# Designing a nanobody against a bacterial cold-shock domain

Exposed aromatic rings mixed with charged side chains pose a double problem: a binder has to cover a greasy surface without burying nearby charges unpaired. This site on a bacterial cold-shock domain (CSD) protein had that mix, with phenylalanines on its strands and acidic and basic residues in its loops.

Target sequence: MRENGTIKFFNHDRGFGFITPENGSKDVFVHITAFEQAGIGTPVEGAKISFVAEDDRRGRGKQAAQLELL

Starting nanobody: QLQLVESGGGLVQAGGSMRLSCAASGFSVNYLMGWHRQAPGKQRELVAKIFDTKATYDDSVKGRFTISRDNTKNTVYLQMNSLKVEDTAVYYCAASRIRGFVLDTYWGQGTQVTVSS

Predicted starting complex, target first:
């Protein structure tokens, strides 16, 4: 299930941020490795992005994967 | 319990300056702090935010507004210089708590800023 959203903020020193989905659901955690795996560089806050929200194996919540800049 | 109280708003002439304060209780350096504003008939928009030592500004306020944080007073400030009539809005302090993969946002009640020509 692919979703569209906007990068709400990203802290490069800590290596994470959050994406606000367009559909109004809760903000989705994104780790810097998801950007590395997608090969799209470090994010600019406010950028439009598509992603798949995946459950964390440790139950911490969902995180964004399979990122694509829009 | 987390609480945000804004102060410092009011009436100011165009070209003037104003400083908003947001007194917070229960907040730490792990919070994303920010100022948002909502003009009549418009959606609430981000003005400035700060996490750790990094501040980010909306393009419309860059060079005129400065966000800062004093952790010893548990207070976030917005210094607004060279004010324009279009800066008229209710300004809201926001704090976003990061817990694992969850982001929870808390809002203040807002303070009115009116810039007259």
């Amino acid at each position: 299930m692919r979703e569209n959203g906007t990068i709400k903020f990203f802290n490069h020193d800590r290596g994470f941020g959050f994406i606000t989905p367009e559909n109004g659901s809760k903000d989705v955690f994104v780790h810097i490795t998801a950007f590395e795996q997608a090969g799209i560089g470090t994010p600019v806050e406010g950028a439009k992005i598509s992603f798949v929200a995946e459950d964390d194996r440790r139950g911490r919540g969902k995180q964004a994967a399979q990122l694509e800049l829009l | 319990q987390l609480q945000l109280v804004e102060s410092g708003g009011g009436l100011v002439q165009a070209g003037g300056s104003m400083r908003l304060s947001c007194a917070a209780s229960g907040f730490s350096v792990n919070y994303l702090m920010g100022w948002h504003r909502q003009a009549p008939g418009k959606q609430r928009e981000l003005v400035a935010k700060i996490f750790d030592t990094k501040a980010t500004y909306d393009d419309s306020v860059k060079g005129r507004f400065t966000i800062s944080r004093d952790n010893t007073k548990n207070t976030v400030y917005l210094q607004m210089n060279s004010l324009k009539v279009e800066d008229t809005a209710v300004y809201y302090c926001a704090a976003s708590r990061i817990r694992g993969f969850v982001l929870d946002t808390y809002w203040g009640q807002g303070t009115q800023v009116t810039v007259s020509s």

All structures and binding effects here came from computation, not experiment. Numbering runs sequentially along each chain rather than following an antibody scheme.

Initially, the binder's CDR1 placed Leu32 against target Phe9. In CDR2, Phe51 covered target Phe9, Asn11, Arg14 and Phe16, while Lys49 and Asp52 formed salt bridges to target Glu45 and Arg14, respectively. CDR3 contributed Ile98, Phe101 and Leu103. Each step made substitutions in the parent sequence, meaning the best binder so far.

Step 1. The Asn30Glu, Leu32Tyr and Phe51Ser variant was predicted to bind less strongly. Its placement was uncertain, leaving the new contacts unknown. Leu32 and Phe51 had both rested on target Phe9, so enlarging one and stripping the ring from the other may have spoiled that fit.

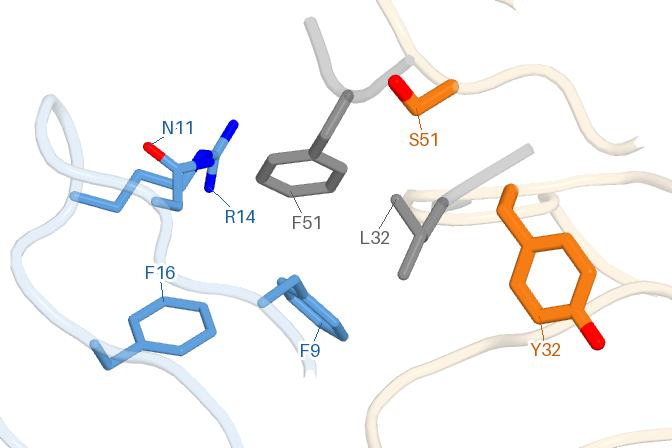
Phe51Ser and Leu32Tyr with target Phe9, Asn11, Arg14 and Phe16, showing old side chains in gray, new ones in orange and target residues in blue. These views use one predicted model apiece and draw its polar contacts as dashes; the description keeps to bonds found in a majority of the models.

Step 2. With Lys49Gln, Ile98Tyr and Phe101Arg, affinity was estimated to be far below the parent's. No reliable structure emerged, but glutamine lacks the charge that paired with target Glu45. Arginine also put a positive charge where Phe101 had nestled among target Phe29, Asp56, Arg60, Gly61 and Gln63.

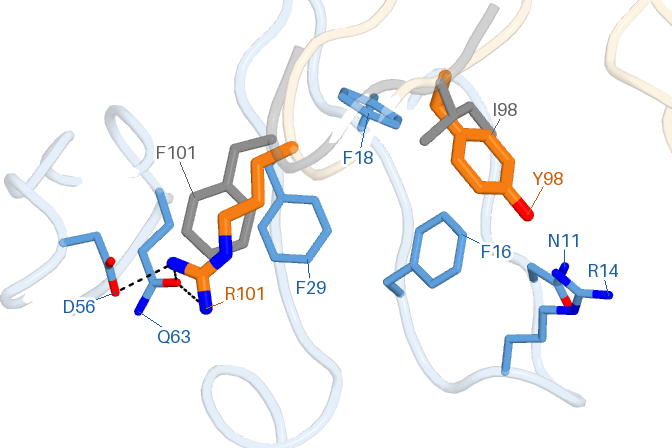
Phe101Arg and Ile98Tyr with target Phe16, Phe18, Phe29 and Asp56.

Step 3. Computed affinity following Phe51Leu, Thr56Ile, Ile98Arg and Leu103Ile turned out much lower. Ile98 had lain against target Phe9, Phe16 and Phe18, where burying a charge could be costly, although the variant's own contacts were unresolved.

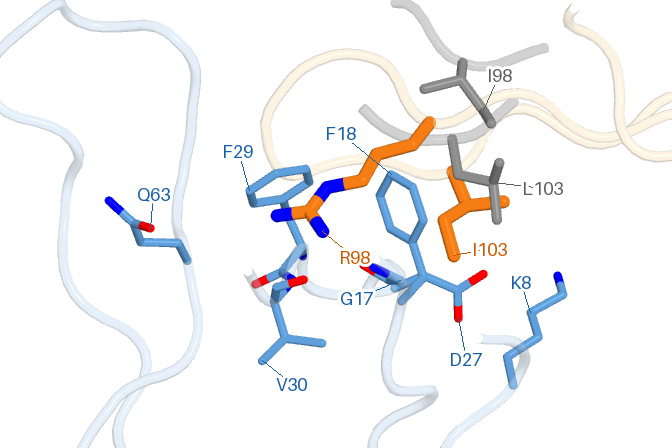
Leu103Ile and Ile98Arg overlaid on the parent's pose, with target Lys8, Phe18, Asp27 and Phe29.

Step 4. For Phe51Tyr, Thr56Tyr and Phe101Gln, predicted binding was far weaker, with no dependable geometry. Both binder phenylalanines became more polar, which may have suited their aromatic partners less well.

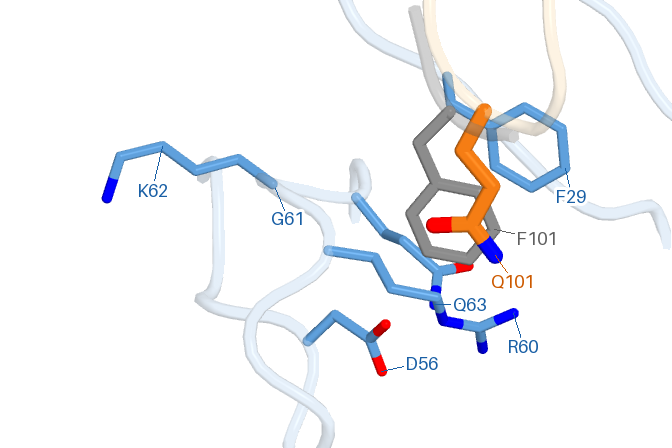
Phe101Gln with target Phe29, Asp56, Arg60, Gly61 and Gln63.

Step 5. Asp52Gly, Phe101Met and Leu103Met gave a worse predicted binder. Glycine removed the charge that had paired with target Arg14, and flexible methionine may have been a poor stand-in for a flat ring against target Phe29. The model was too uncertain to confirm either idea.

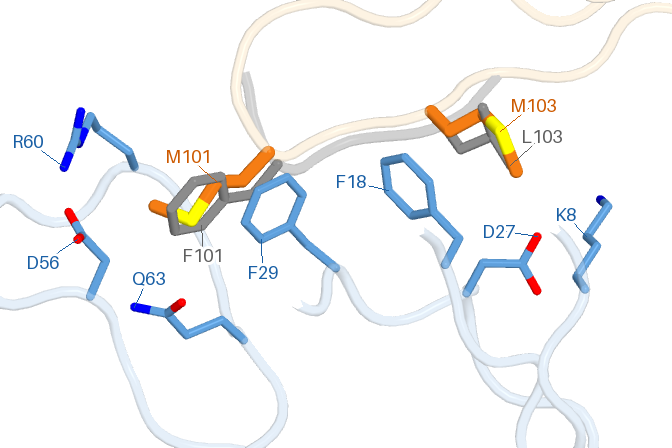
Phe101Met and Leu103Met with target Lys8, Phe18, Phe29 and Arg60.

Step 6. Placed in the parent sequence, Lys49Arg, Thr56Val, Ile98Trp and Phe101Met seemed highly unfavorable to modelled binding. The new arrangement was unclear, but tryptophan may have fitted poorly where compact isoleucine had met the target's rings.

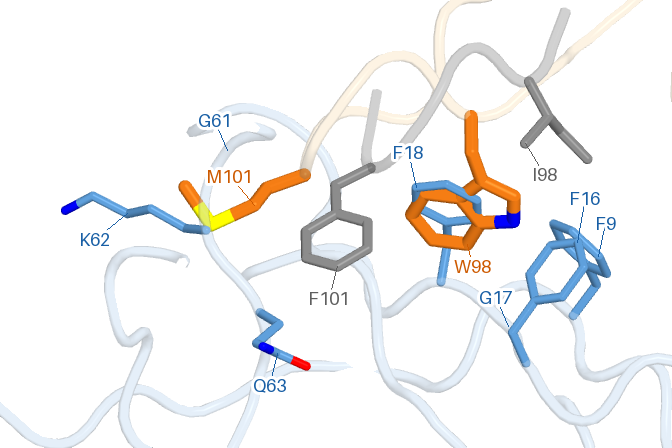
Phe101Met and Ile98Trp overlaid on the parent's pose, with target Phe9, Phe16, Phe18 and Gln63.

Step 7. The Ser96Ala, Ile98Val and Phe101Leu variant was expected to bind less strongly and could not be positioned reliably. Binder positions 98 and 101 stayed hydrophobic but shrank, suggesting that shape mattered as well as greasiness.

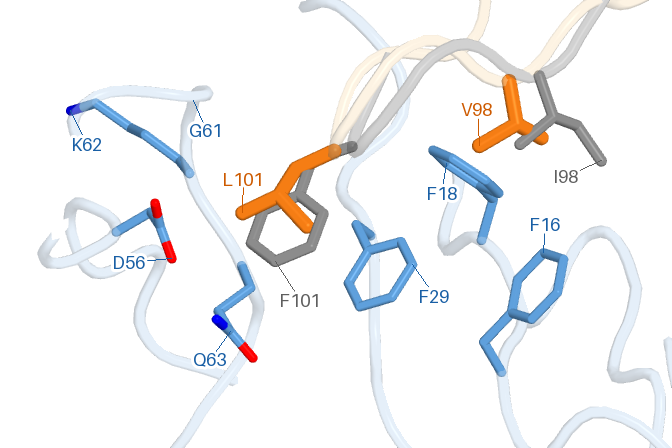
Phe101Leu and Ile98Val with target Phe16, Phe18 and Phe29.

Step 8. With Phe51Arg, Asp52Leu and Thr105Tyr, estimated affinity fell far short of the parent's. The binder gained a positive charge and lost a negative one beside target Arg14. Repulsion was plausible, though no trustworthy structure showed it.

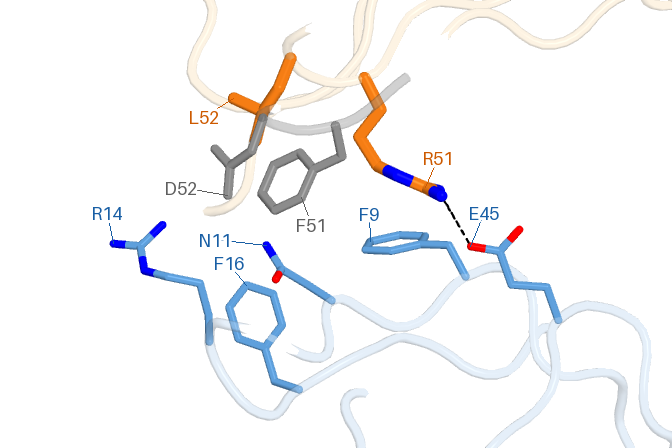
Phe51Arg and Asp52Leu with target Phe9, Arg14, Phe16 and Glu45.

Step 9. Predicted affinity after Lys54Asn, Gly100Val and Val102Lys came out much lower, and the complex was poorly defined. The old contacts explained little: Gly100 had only grazed target Phe29, and Val102 target Phe18 and Arg60. Losing glycine may have strained the binder's loop, or the new lysine may have repelled that arginine.

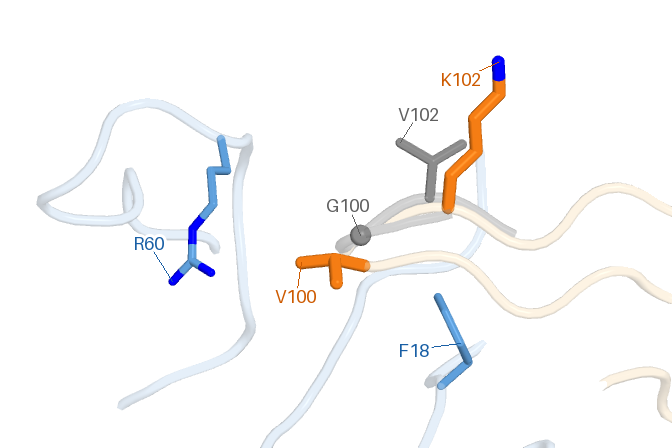
Val102Lys and Gly100Val with target Phe18 and Arg60.

Step 10. For Asp52Gln, Phe101Met, Val102Ile and Leu103Lys, computed binding dropped sharply, without a clear binding mode. Leu103 had sat against target Lys8, Phe18 and Asp27. Lysine there may have repelled target Lys8, compounding the loss of the binder's Phe101 ring.

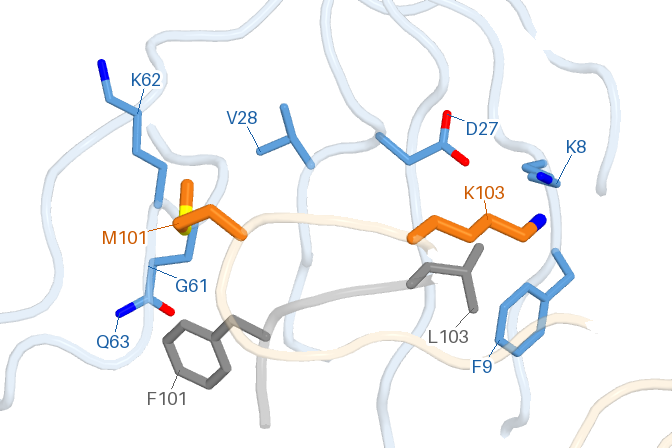
Phe101Met and Leu103Lys overlaid on the parent's pose, with target Lys8, Phe9, Asp27 and Gln63.

Step 11. Leu32Tyr, Asp52Glu, Thr56Asn and Leu103Asp made a far worse predicted binder. Its contacts could not be assigned, but aspartate at 103 would have offered target Phe18 little hydrophobic surface and might have repelled target Asp27.

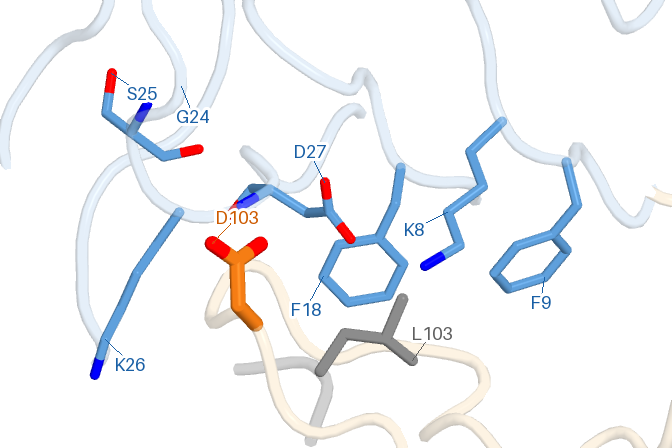
Leu103Asp overlaid on the parent's pose, with target Lys8, Phe18, Lys26 and Asp27.

Step 12. Leu32Met, Asp52Ser, Phe101Asn and Leu103Ile appeared very unfavorable to computed binding. Small, polar asparagine probably could not replace a ring against target Phe29, though the variant's orientation remained unsettled.

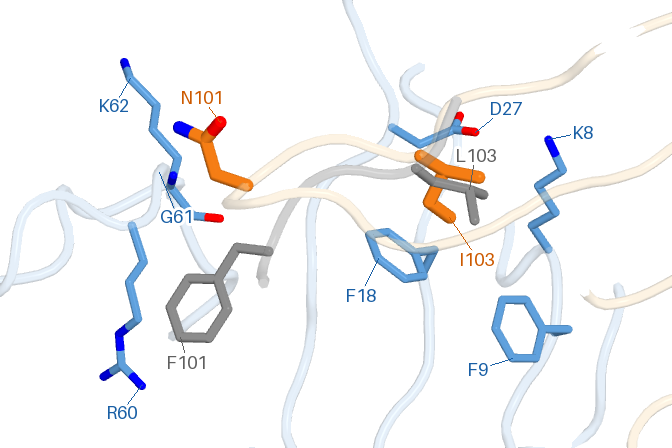
Phe101Asn and Leu103Ile overlaid on the parent's pose, with target Lys8, Phe18, Arg60 and Gly61.

Step 13. The Thr56Ser, Ser96Gly and Val102Ile variant was predicted to bind more strongly and became the parent sequence. The larger Ile102 kept valine's light contact with target Phe18 and Arg60 and also brushed target Lys26 and Gly61. Ser56 still skimmed target Glu45, while Gly96 gave up a marginal contact with target Lys8. Better filling of the interface's edge may have helped, but no substitution was tested alone.

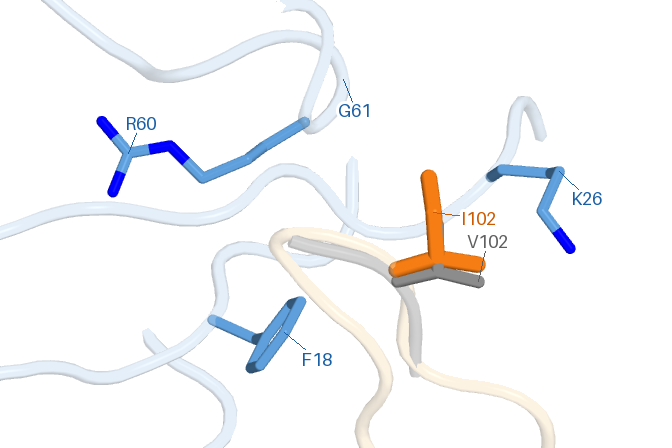
Val102Ile with target Phe18, Lys26, Arg60 and Gly61.

Step 14. With Val29Gly, Asn30Glu, Lys54Ser and Leu103Met, affinity was estimated to exceed the new parent's, and all were kept. Glu30 formed a salt bridge with target Arg14, where neutral Asn30 had made no lasting contact. Ser54 lightly met target Asn11, and binder position 29 stayed out of contact. Met103 still lay against target Lys8 and Phe18 but no longer Asp27, and binder Asp52 lost a hydrogen bond to target Asn11. The new charge pair may have outweighed those losses. Asn30Glu and Leu103Met had both appeared in rejected variants, so a losing combination did not rule out its parts.

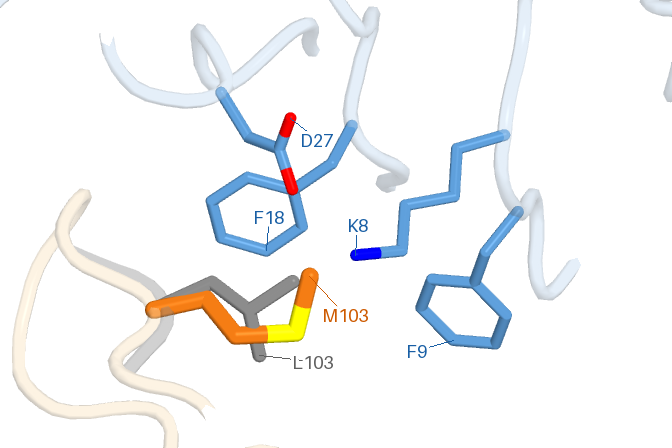
Leu103Met with target Lys8, Phe9, Phe18 and Asp27.

Step 15. Modelled affinity following Phe51Gln, Phe101Trp and Met103Tyr turned out far lower, so the parent stayed. No credible placement was found. Glutamine removed a ring from target Phe9 and Phe16, while the bulkier CDR3 residues may have crowded target Phe18 and Phe29.

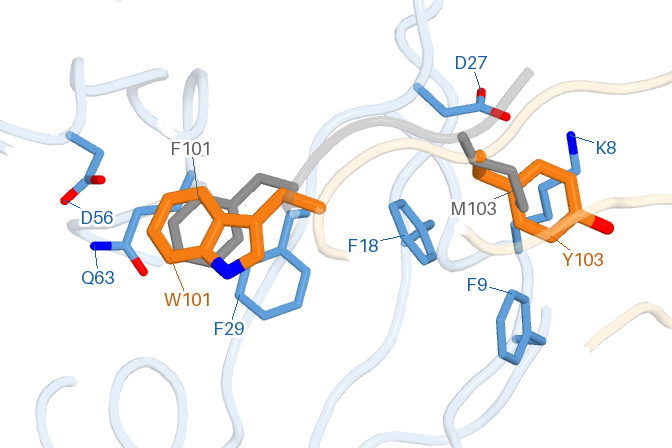
Phe101Trp and Met103Tyr with target Lys8, Phe18, Phe29 and Gln63.

Step 16. For Met33Gly, Asp52Tyr and Arg97Glu, predicted binding was stronger, and all were retained. Asp52 had by then no stable contact, whereas Tyr52 lay against target Arg14 and hydrogen-bonded to it, a natural role for a ring bearing a hydroxyl. Binder Phe51 lost its contact with that arginine, Lys49 settled against target Glu45, and Met103 gained a backbone hydrogen bond to target Lys26. Positions 33 and 97 made no steady contact before or after, but could have acted indirectly.

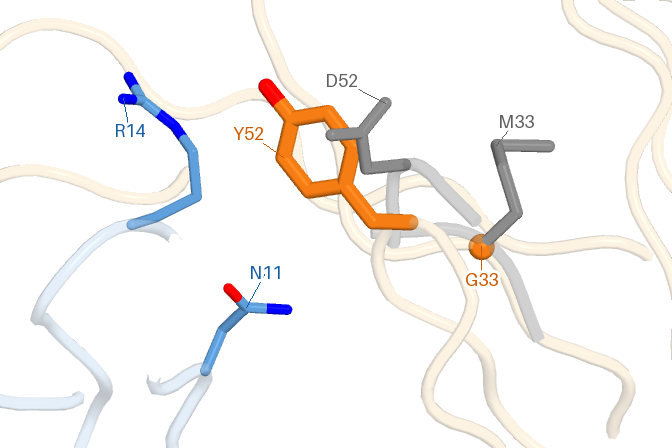
Asp52Tyr and Met33Gly with target Asn11 and Arg14.

The best design combined steps 13, 14 and 16. It was predicted to bind far better than the start, with moderate confidence in its modelled interface.

Final nanobody: QLQLVESGGGLVQAGGSMRLSCAASGFSGEYLGGWHRQAPGKQRELVAKIFYTSASYDDSVKGRFTISRDNTKNTVYLQMNSLKVEDTAVYYCAAGEIRGFIMDTYWGQGTQVTVSS

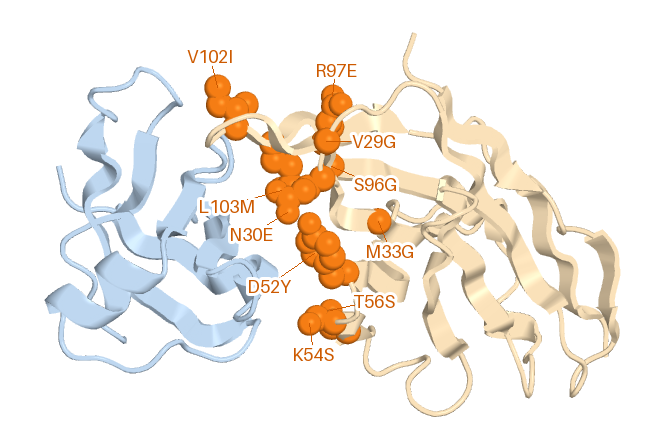
The final complex, with the target in pale blue, the binder in pale orange and side chains that differ from the start as orange spheres.

The predictions favored a closely fitted hydrophobic center. Binder Leu32 and Phe51 covered target Phe9, Ile98 met target Phe16 and Phe18, and Phe101 lay against target Phe29 while forming a backbone hydrogen bond with target Arg60. Methionine or leucine suited position 103, over target Lys8 and Phe18, with isoleucine alongside at 102.

Around that center, they favored complementary polar groups: binder Glu30 and Tyr52 for target Arg14, Lys49 and Ser56 for target Glu45, and Asp104 for target Lys26.

They disfavored every variant that replaced binder Leu32, Lys49, Phe51, Ile98, Gly100 or Phe101, or put a charge at 102 or 103. Those substitutions always came in groups, so individual blame remained uncertain, but the predicted pattern favored preserving the center and refining the rim.